# Designing a minibinder for Nuclear receptor 2C2-associated protein

A phenylalanine set just after two glycines marks the binding site on this target, Nuclear receptor 2C2-associated protein from Neoptera. An 83-residue minibinder meets the site mainly through helices 1 and 4. All structures and effects on binding described here are computed predictions, not measurements.

Target sequence: MTCLLKEQKFECRVSSVLNKNVKSYGKQFMFDDDGETCWNSDSGSPQWVLISFPQEVDLSSIEIQFQGGFAGQKSHVEAGADSKSLEKVQDIYPEDINTTQLFKLNSVIKAKVFKIVFESSTDFFGRIIIYKLSLIS

Starting binder: RPLFSPRQYDQLKYTLEEAGDEGREALEALEEAQEEAEENGGSDEDFEAVVALLEEAAEKSSDQVRRQLRSILEEARRRWAAR

A model of the two together, with the target as the first chain:
């Protein structure tokens, strides 16, 4: 098993950041191995995280640690060659818990770009809070 | 050492603000206790006292606010225990 985001260069984009305060709540806090920092989205649905690699990678599973109360509900994964050609590959249904959750894909997906779309949140206002995101090959 | 990390403090504060009147007293207590712990250090007794007030606020709140507060407090207890 390989943790793609630790072994490969990548770019990340997110749908929003709480109050646009990237210094406190930005995307970088999903990847800093600090359990006390996190990405906080702003209000509204959907929220999403997009990961781009410079070359195709094989994705087998995704790990996400949410803050309970601000977890994804109905969600899905998209993949493609670039952000303009993404196709849905699988639905996922996170639970409203604090511990790291593993989402196995039905098949290994080879692509350069992956997007995780949280269509709704356990938060009434649509917010998502993620402490850690991992893509596993 | 403060009772909560900066992120936990912000999460609790925003959630209590959204609870409205049910969260106001707990928010004031949270702010006072965090400031005092910054100055004088926090003890296990200080932490448990604040958590008890926050749990009371959670009981008075809507189902969603209650779940959010309790989930944040669960992580806060883990952090405190790990110190």
């Amino acid at each position: 098993m390989t943790c793609l985001l630790k072994e490969q260069k990548f770019e990340c984009r997110v749908s929003s950041v709480l109050n646009k305060n990237v210094k406190s709540y930005g995307k970088q806090f999903m990847f800093d191995d600090d359990g006390e920092t996190c990405w906080n989205s702003d209000s509204g649905s959907p929220q999403w995280v997009l990961i781009s690699f410079p070359q195709e990678v094989d994705l087998s599973s995704i790990e996400i640690q949410f803050q309970g109360g601000f977890a994804g509900q109905k969600s899905h994964v998209e993949a493609g060659a670039d952000s303009k050609s993404l196709e849905k590959v699988q639905d996922i249904y996170p639970e409203d818990i604090n511990t790291t959750q593993l989402f196995k894909l039905n098949s290994v997906i080879k692509a350069k770009v992956f997007k995780i779309v949280f269509e709704s949140s356990t938060d009434f206002f649509g917010r998502i809070i993620i402490y850690k995101l991992s893509l596993i090959s | 050492r403060p009772l909560f990390s900066p992120r936990q403090y912000d999460q609790l504060k925003y959630t209590l603000e959204e609870a409205g009147d049910e969260g106001r007293e707990a928010l004031e207590a949270l702010e006072e206790a965090q400031e005092e712990a910054e100055e004088n250090g926090g003890s296990d007794e200080d932490f448990e006292a604040v958590v008890a007030l926050l749990e009371e606020a959670a009981e008075k709140s809507s189902d969603q606010v209650r779940r959010q507060l309790r989930s944040i407090l669960e992580e806060a207890r883990r952090r405190w225990a790990a110190r």

Each mutant is compared with the template, the best design up to that point.

## The polar contacts of helices 1 and 4

What happens with leucine in place of the binder's Arg7, alanine in place of Glu74 and glutamine in place of Arg78?

Affinity is expected to fall sharply, and the mutant has no reliable modelled pose. In the template, Arg7 hydrogen-bonds to the backbone of target Ser24 and lies against Tyr25, Thr37 and Cys38, while Glu74 bonds to target Asn98. Neither replacement side chain can form such bonds, a likely cause, since Arg78 has no lasting target contact.

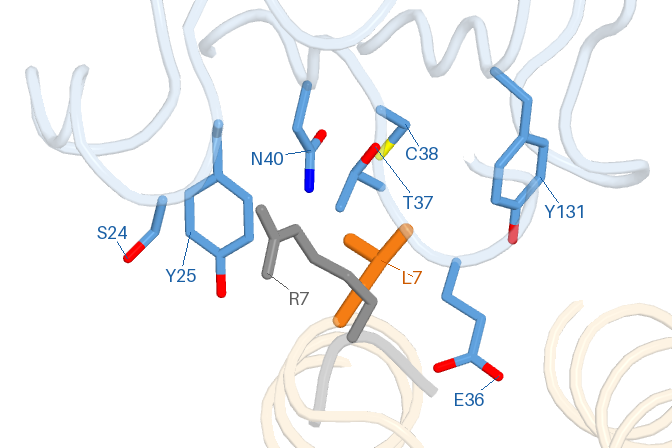
Leucine (orange) in place of Arg7 (gray), with target residues in blue, including Ser24, Tyr25, Thr37 and Cys38. Dashes in these pictures mark polar contacts in a single prediction; only those that persist from model to model count as bonds in the text.

How does the binder fare with tyrosine in place of Ser5, aspartate in place of Gln68 and histidine in place of Glu74?

A large loss of affinity is predicted, again without a dependable pose. The binder's Gln68 normally hydrogen-bonds to target Asp123 and the Gly69 backbone. Aspartate lacks the donor group and could repel Asp123, though the other substitutions may contribute.

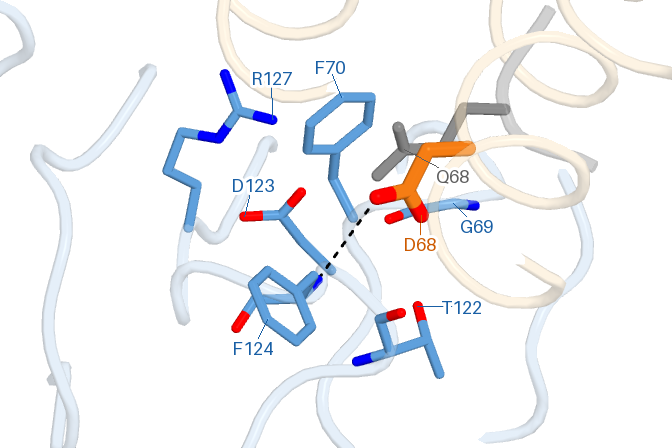
Aspartate in place of Gln68, with target Gly69, Phe70 and Asp123.

And with serine in place of Gln64 and glutamate in place of Arg78?

This pair is also expected to reduce affinity greatly, leaving the pose uncertain. Serine is probably too short to reproduce Gln64's bonds to target Asp123 and the Phe124 backbone. The charge reversal at binder position 78 could matter too.

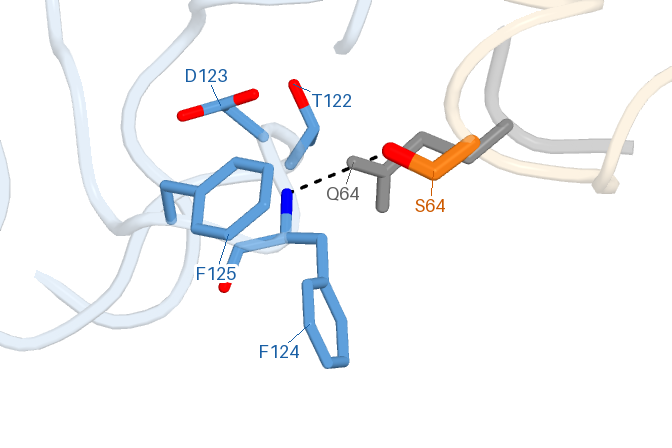
Serine in place of Gln64, with target Asp123 and Phe124.

## The middle of helix 1

What comes of tyrosine in place of Ser5, tryptophan in place of Gln11 and methionine in place of Tyr14?

The mutant is expected to enhance affinity and becomes the template. Gln11 rested only on target Ile129, whereas tryptophan also covers Cys38, Gln67 and Tyr131 and bonds to Asn40. Tyr14 merely grazed the target, but flexible methionine settles against its Phe70 and Arg127. Tyr5, like serine, touches target Glu36. Added nonpolar contact plausibly explains the shared gain.

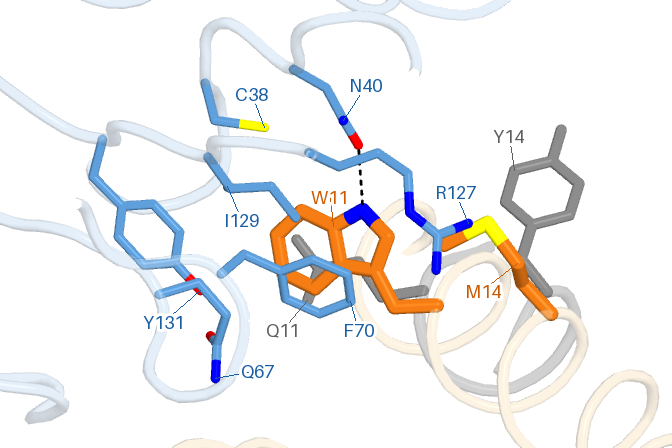
Tryptophan in place of Gln11 and methionine in place of Tyr14, with target Cys38, Phe70, Arg127 and Ile129.

## Helix 4 along the target's loops

What if the binder has arginine in place of Tyr5, alanine in place of Ile72 and lysine in place of Glu75?

Predicted affinity drops steeply. Ile72 rested on target Phe70, which the smaller alanine cannot reach. Lys75 trades contact with target Asn98 for Tyr131 and a bond to the Gly35 backbone, and Arg5 stays against Glu36. Lost packing may be responsible, especially as the binder's Trp11 also leaves target Cys38 and Asn40.

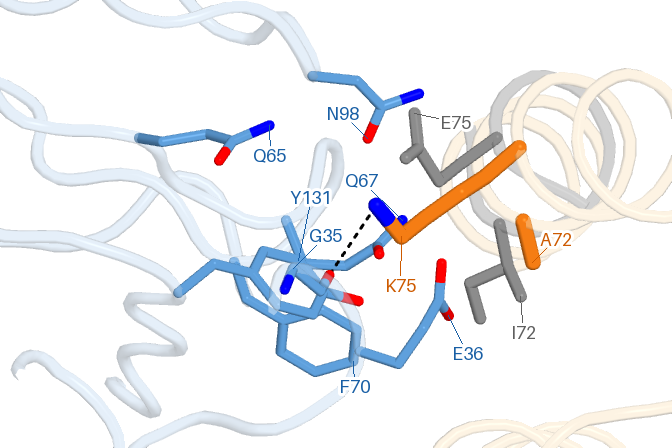
Lysine in place of Glu75 and alanine in place of Ile72, with target Gly35, Phe70, Asn98 and Tyr131.

What is the effect of alanine in place of Arg67, threonine in place of Glu74 and isoleucine in place of Arg79?

Together they are expected to reduce affinity substantially. The binder gives up Arg67's salt bridge to target Asp96 and bond to the Thr122 backbone, Glu74's bond to Asn98, and Arg79's bond to the Gly35 backbone. The shorter replacements hardly reach the target, and any of these losses could count.

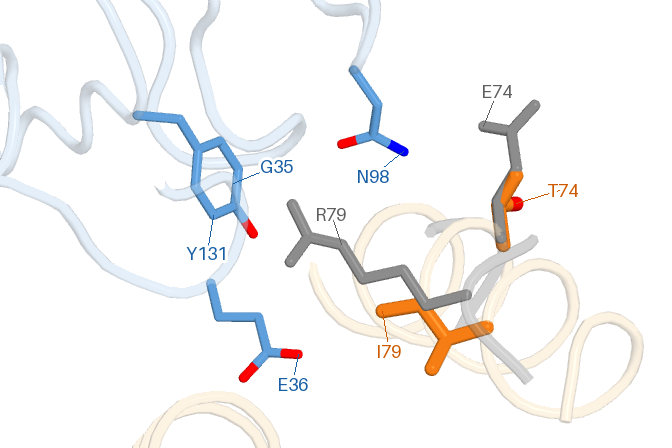
Isoleucine in place of Arg79 and threonine in place of Glu74, with target Gly35, Asn98 and Tyr131.

How about glycine in place of Gln68 and lysine in place of Glu75?

The expected result is much weaker binding. Glycine forfeits the bonds to target Gly69 and Asp123 and the contact with Phe70, and may loosen the helix. Lys75 adds target Tyr131 to its Asn98 contact, but the binder's Arg79 lets go of Gly35 and Tyr131.

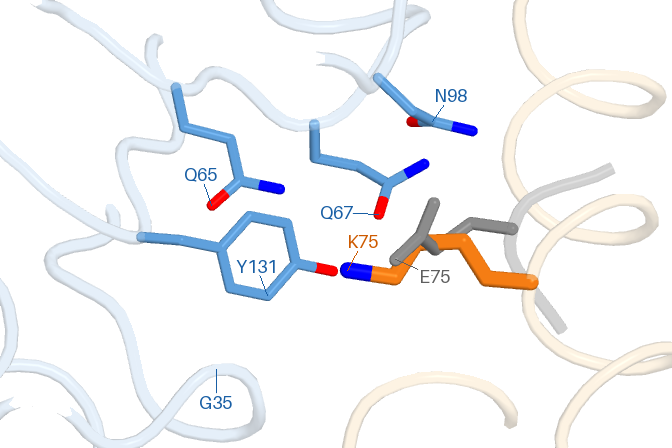
Lysine in place of Glu75, with target Gly35, Asn98 and Tyr131.

## The surface around the target's Ile129 and Tyr131

What follows from methionine in place of Trp11 and arginine in place of Glu75?

These substitutions are expected to enhance affinity, and both are carried forward. Methionine keeps only target Gln67 and Ile129 from tryptophan's wider footprint. Arg75 retains contact with target Asn98, adds a salt bridge to Glu36, and bonds to Tyr131 and the Gly35 backbone. Its branched tip can serve several partners at once, which may drive the gain, although neither substitution is tested alone.

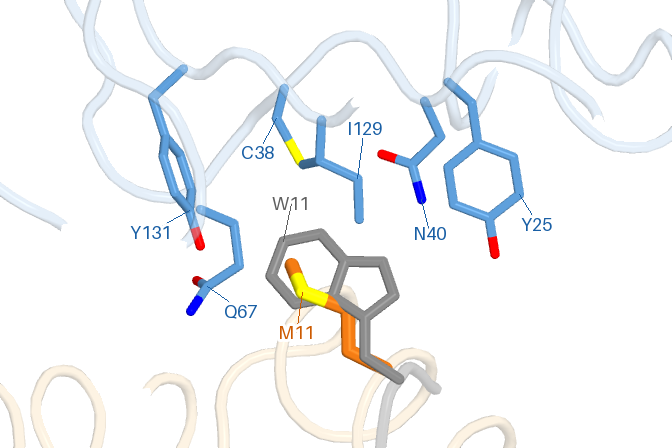
Methionine in place of Trp11, with target Cys38, Gln67, Ile129 and Tyr131.

## The target's Gly69 and Asp123 loops

What changes with asparagine in place of Gln68 and glycine in place of Arg79?

Affinity is expected to decline markedly. Asparagine offers the same amide on a side chain one carbon shorter, and it touches target Phe70 but bonds to neither Gly69 nor Asp123. Arg79 has no persistent contact in this template, so reach at position 68 is the likelier explanation, though glycine could destabilize the helix.

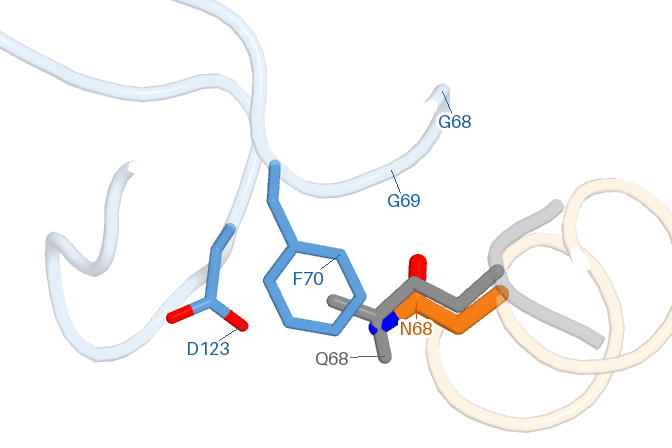
Asparagine in place of Gln68, with target Gly69, Phe70 and Asp123.

What about alanine in place of Gln64 and serine in place of Gln68?

This mutant, too, is predicted to bind far more weakly. Gln64 only brushes the target in this template, so alanine removes little visible contact. Serine loses both of Gln68's hydrogen bonds and its contact with target Phe70, again suggesting a need for a long polar side chain.

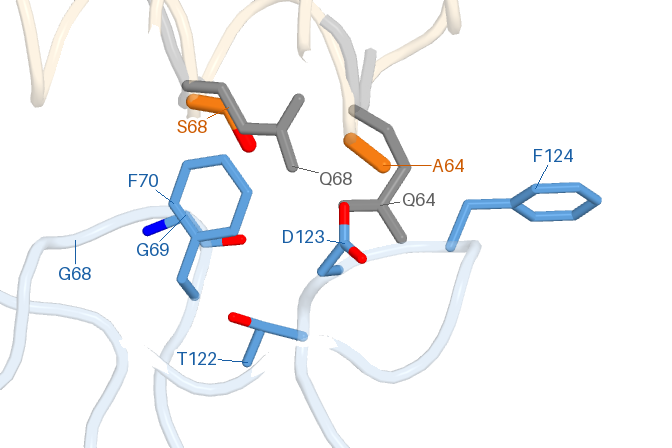
Serine in place of Gln68 and alanine in place of Gln64, with target Gly69, Phe70, Asp123 and Phe124.

## The edge near the target's Glu36 and the neighboring helix contacts

Does anything shift with serine in place of Tyr5 and glutamine in place of Arg79?

Affinity is expected to stay about the same, and the template is kept. Serine touches target Glu36 as tyrosine did, while Gln79 only skims Gly35 and Glu36. The binder's Arg75 loses its salt bridge to Glu36, suggesting that this ion pair is dispensable.

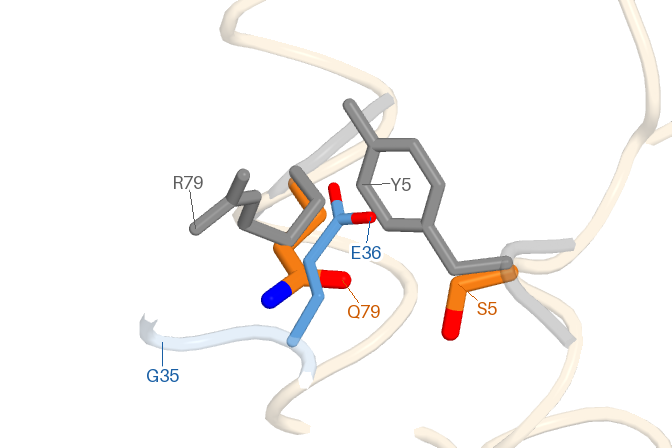
Serine in place of Tyr5 and glutamine in place of Arg79, with target Gly35 and Glu36.

How does the binder respond to arginine in place of Tyr5 and tyrosine in place of Met11?

The combination is expected to reduce affinity strongly. Tyr11 keeps target Ile129 and trades Gln67 for Cys38 and a bond to Asn40, while Arg5 touches Glu36 without a salt bridge. The contacts do not explain so large a drop, since tryptophan reached similar partners in an improved mutant.

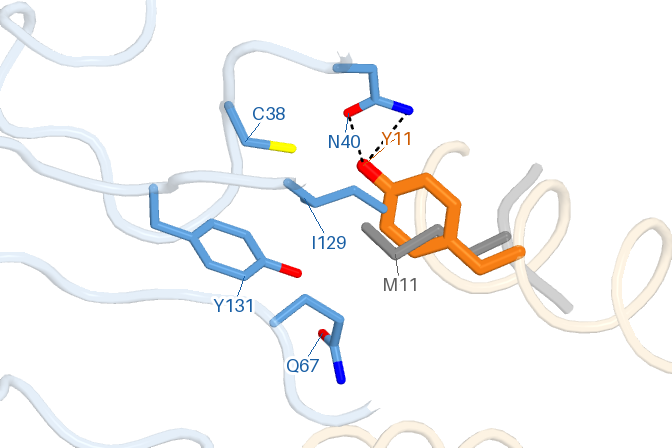
Tyrosine in place of Met11, with target Cys38, Asn40, Gln67 and Ile129.

What results from lysine in place of Gln8 and isoleucine in place of Gln68?

A severe reduction in affinity is expected. Position 8 has little target contact with either residue. Isoleucine cannot hydrogen-bond through its side chain and just grazes target Gln67, giving up Gly69, Phe70 and Asp123. Nonpolar bulk appears to be a poor substitute for the amide.

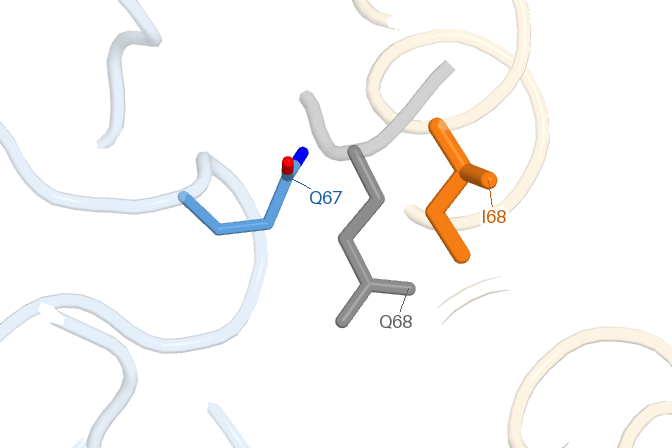
Isoleucine in place of Gln68, with target Gln67 and the old binder laid onto the new pose.

## Around the target's Phe70, Asn98 and Arg127

Where do alanine in place of Tyr5 and valine in place of Thr15 lead?

The pair is expected to enhance affinity, giving a new template. Threonine scarcely met target Phe70, but valine, similar in shape with a methyl for the hydroxyl, sits against the ring. Alanine maintains contact with target Glu36. The nonpolar contact at position 15 is the more plausible source of the gain, though it is not isolated.

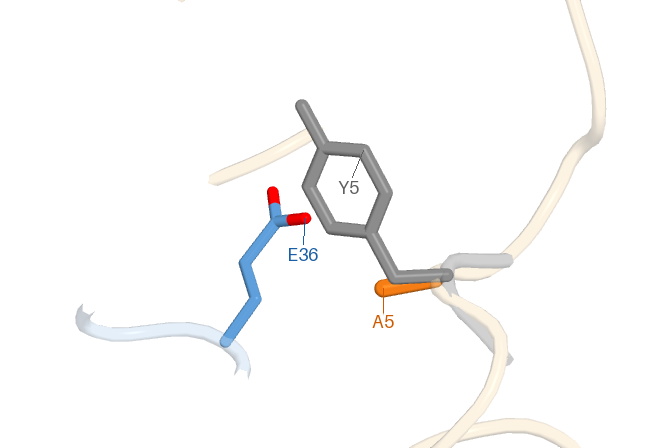
Alanine in place of Tyr5, with target Glu36.

What do glycine in place of Ser71 and tyrosine in place of Arg75 do?

They leave predicted affinity essentially unchanged and are not adopted. Position 71 bonds to target Gln67 and Asn98 through its backbone, so glycine preserves those links. Tyr75 still bonds to the target's Gly35 backbone and lies against Asn98 and Tyr131, so positive charge seems optional here.

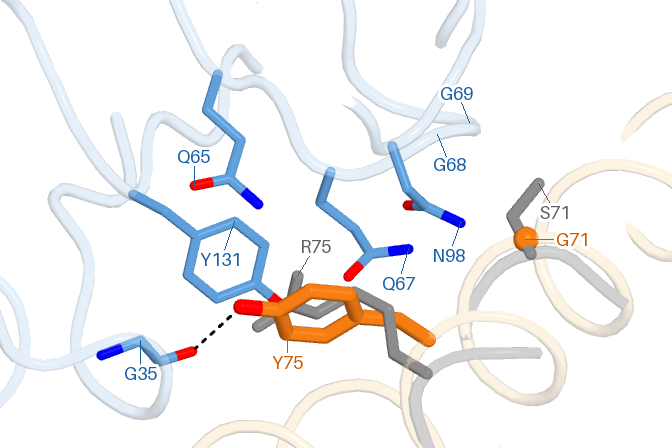
Tyrosine in place of Arg75 and glycine in place of Ser71, with target Gly35, Gln67, Asn98 and Tyr131.

What is the outcome with alanine in place of Met14 and arginine in place of Glu18?

This mutant is expected to reduce affinity. Alanine loses methionine's contact with target Phe70 and barely reaches Arg127. Arg18 still touches target Phe125, but the salt bridge to Arg127 gives way to neighboring like charges. Either change could account for the decline.

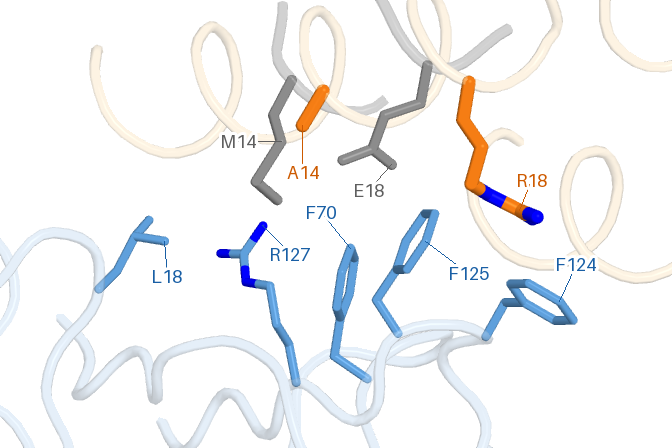
Arginine in place of Glu18 and alanine in place of Met14, with target Phe70, Phe125 and Arg127.

## What the target wants

The best design has alanine in place of Ser5, methionine in place of both Gln11 and Tyr14, valine in place of Thr15 and arginine in place of Glu75. It is expected to have much higher affinity than the starting binder, and its interface is modelled with confidence.

Final binder: RPLFAPRQYDMLKMVLEEAGDEGREALEALEEAQEEAEENGGSDEDFEAVVALLEEAAEKSSDQVRRQLRSILERARRRWAAR

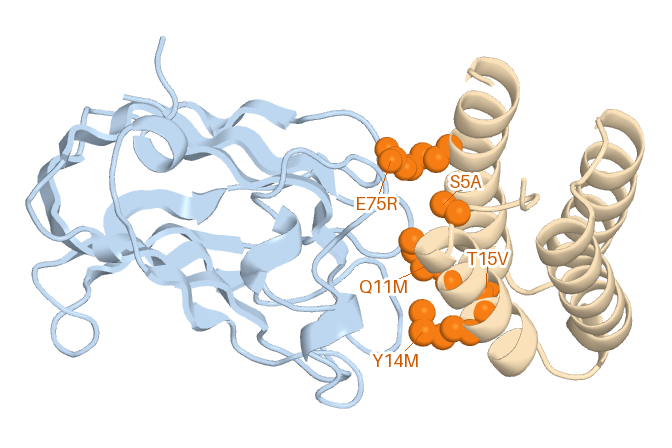
The final complex, with the target pale blue, the binder pale orange and side chains that differ from the start as orange spheres.

On helix 1, the predictions favor nonpolar side chains: Met11 against target Gln67 and Ile129, and Met14 and Val15 against Phe70. Flanking them, the binder's Arg7 and Asp10 supply hydrogen bonds to target Ser24 and Tyr25, and Glu18 pairs with Arg127.

On helix 4, they favor Gln68, long enough to bridge the target's Gly69 backbone and Asp123. All five mutants that replace it have far lower predicted affinity, although each carries other substitutions. The binder's Arg67 and Glu74 appear worth keeping for target Asp96 and Asn98, as do Gln64 beside Phe124 and Ile72. Position 75 suits arginine, or possibly tyrosine, reaching target Gly35 and Tyr131, while position 5 can be small.

The predictions argue against shortening the polar side chains that reach the target, stripping nonpolar contact from its Phe70, or placing positive charge opposite its Arg127. Arginine at binder position 5 and lysine at 75 also call for caution, as both occur only in mutants expected to bind much more weakly.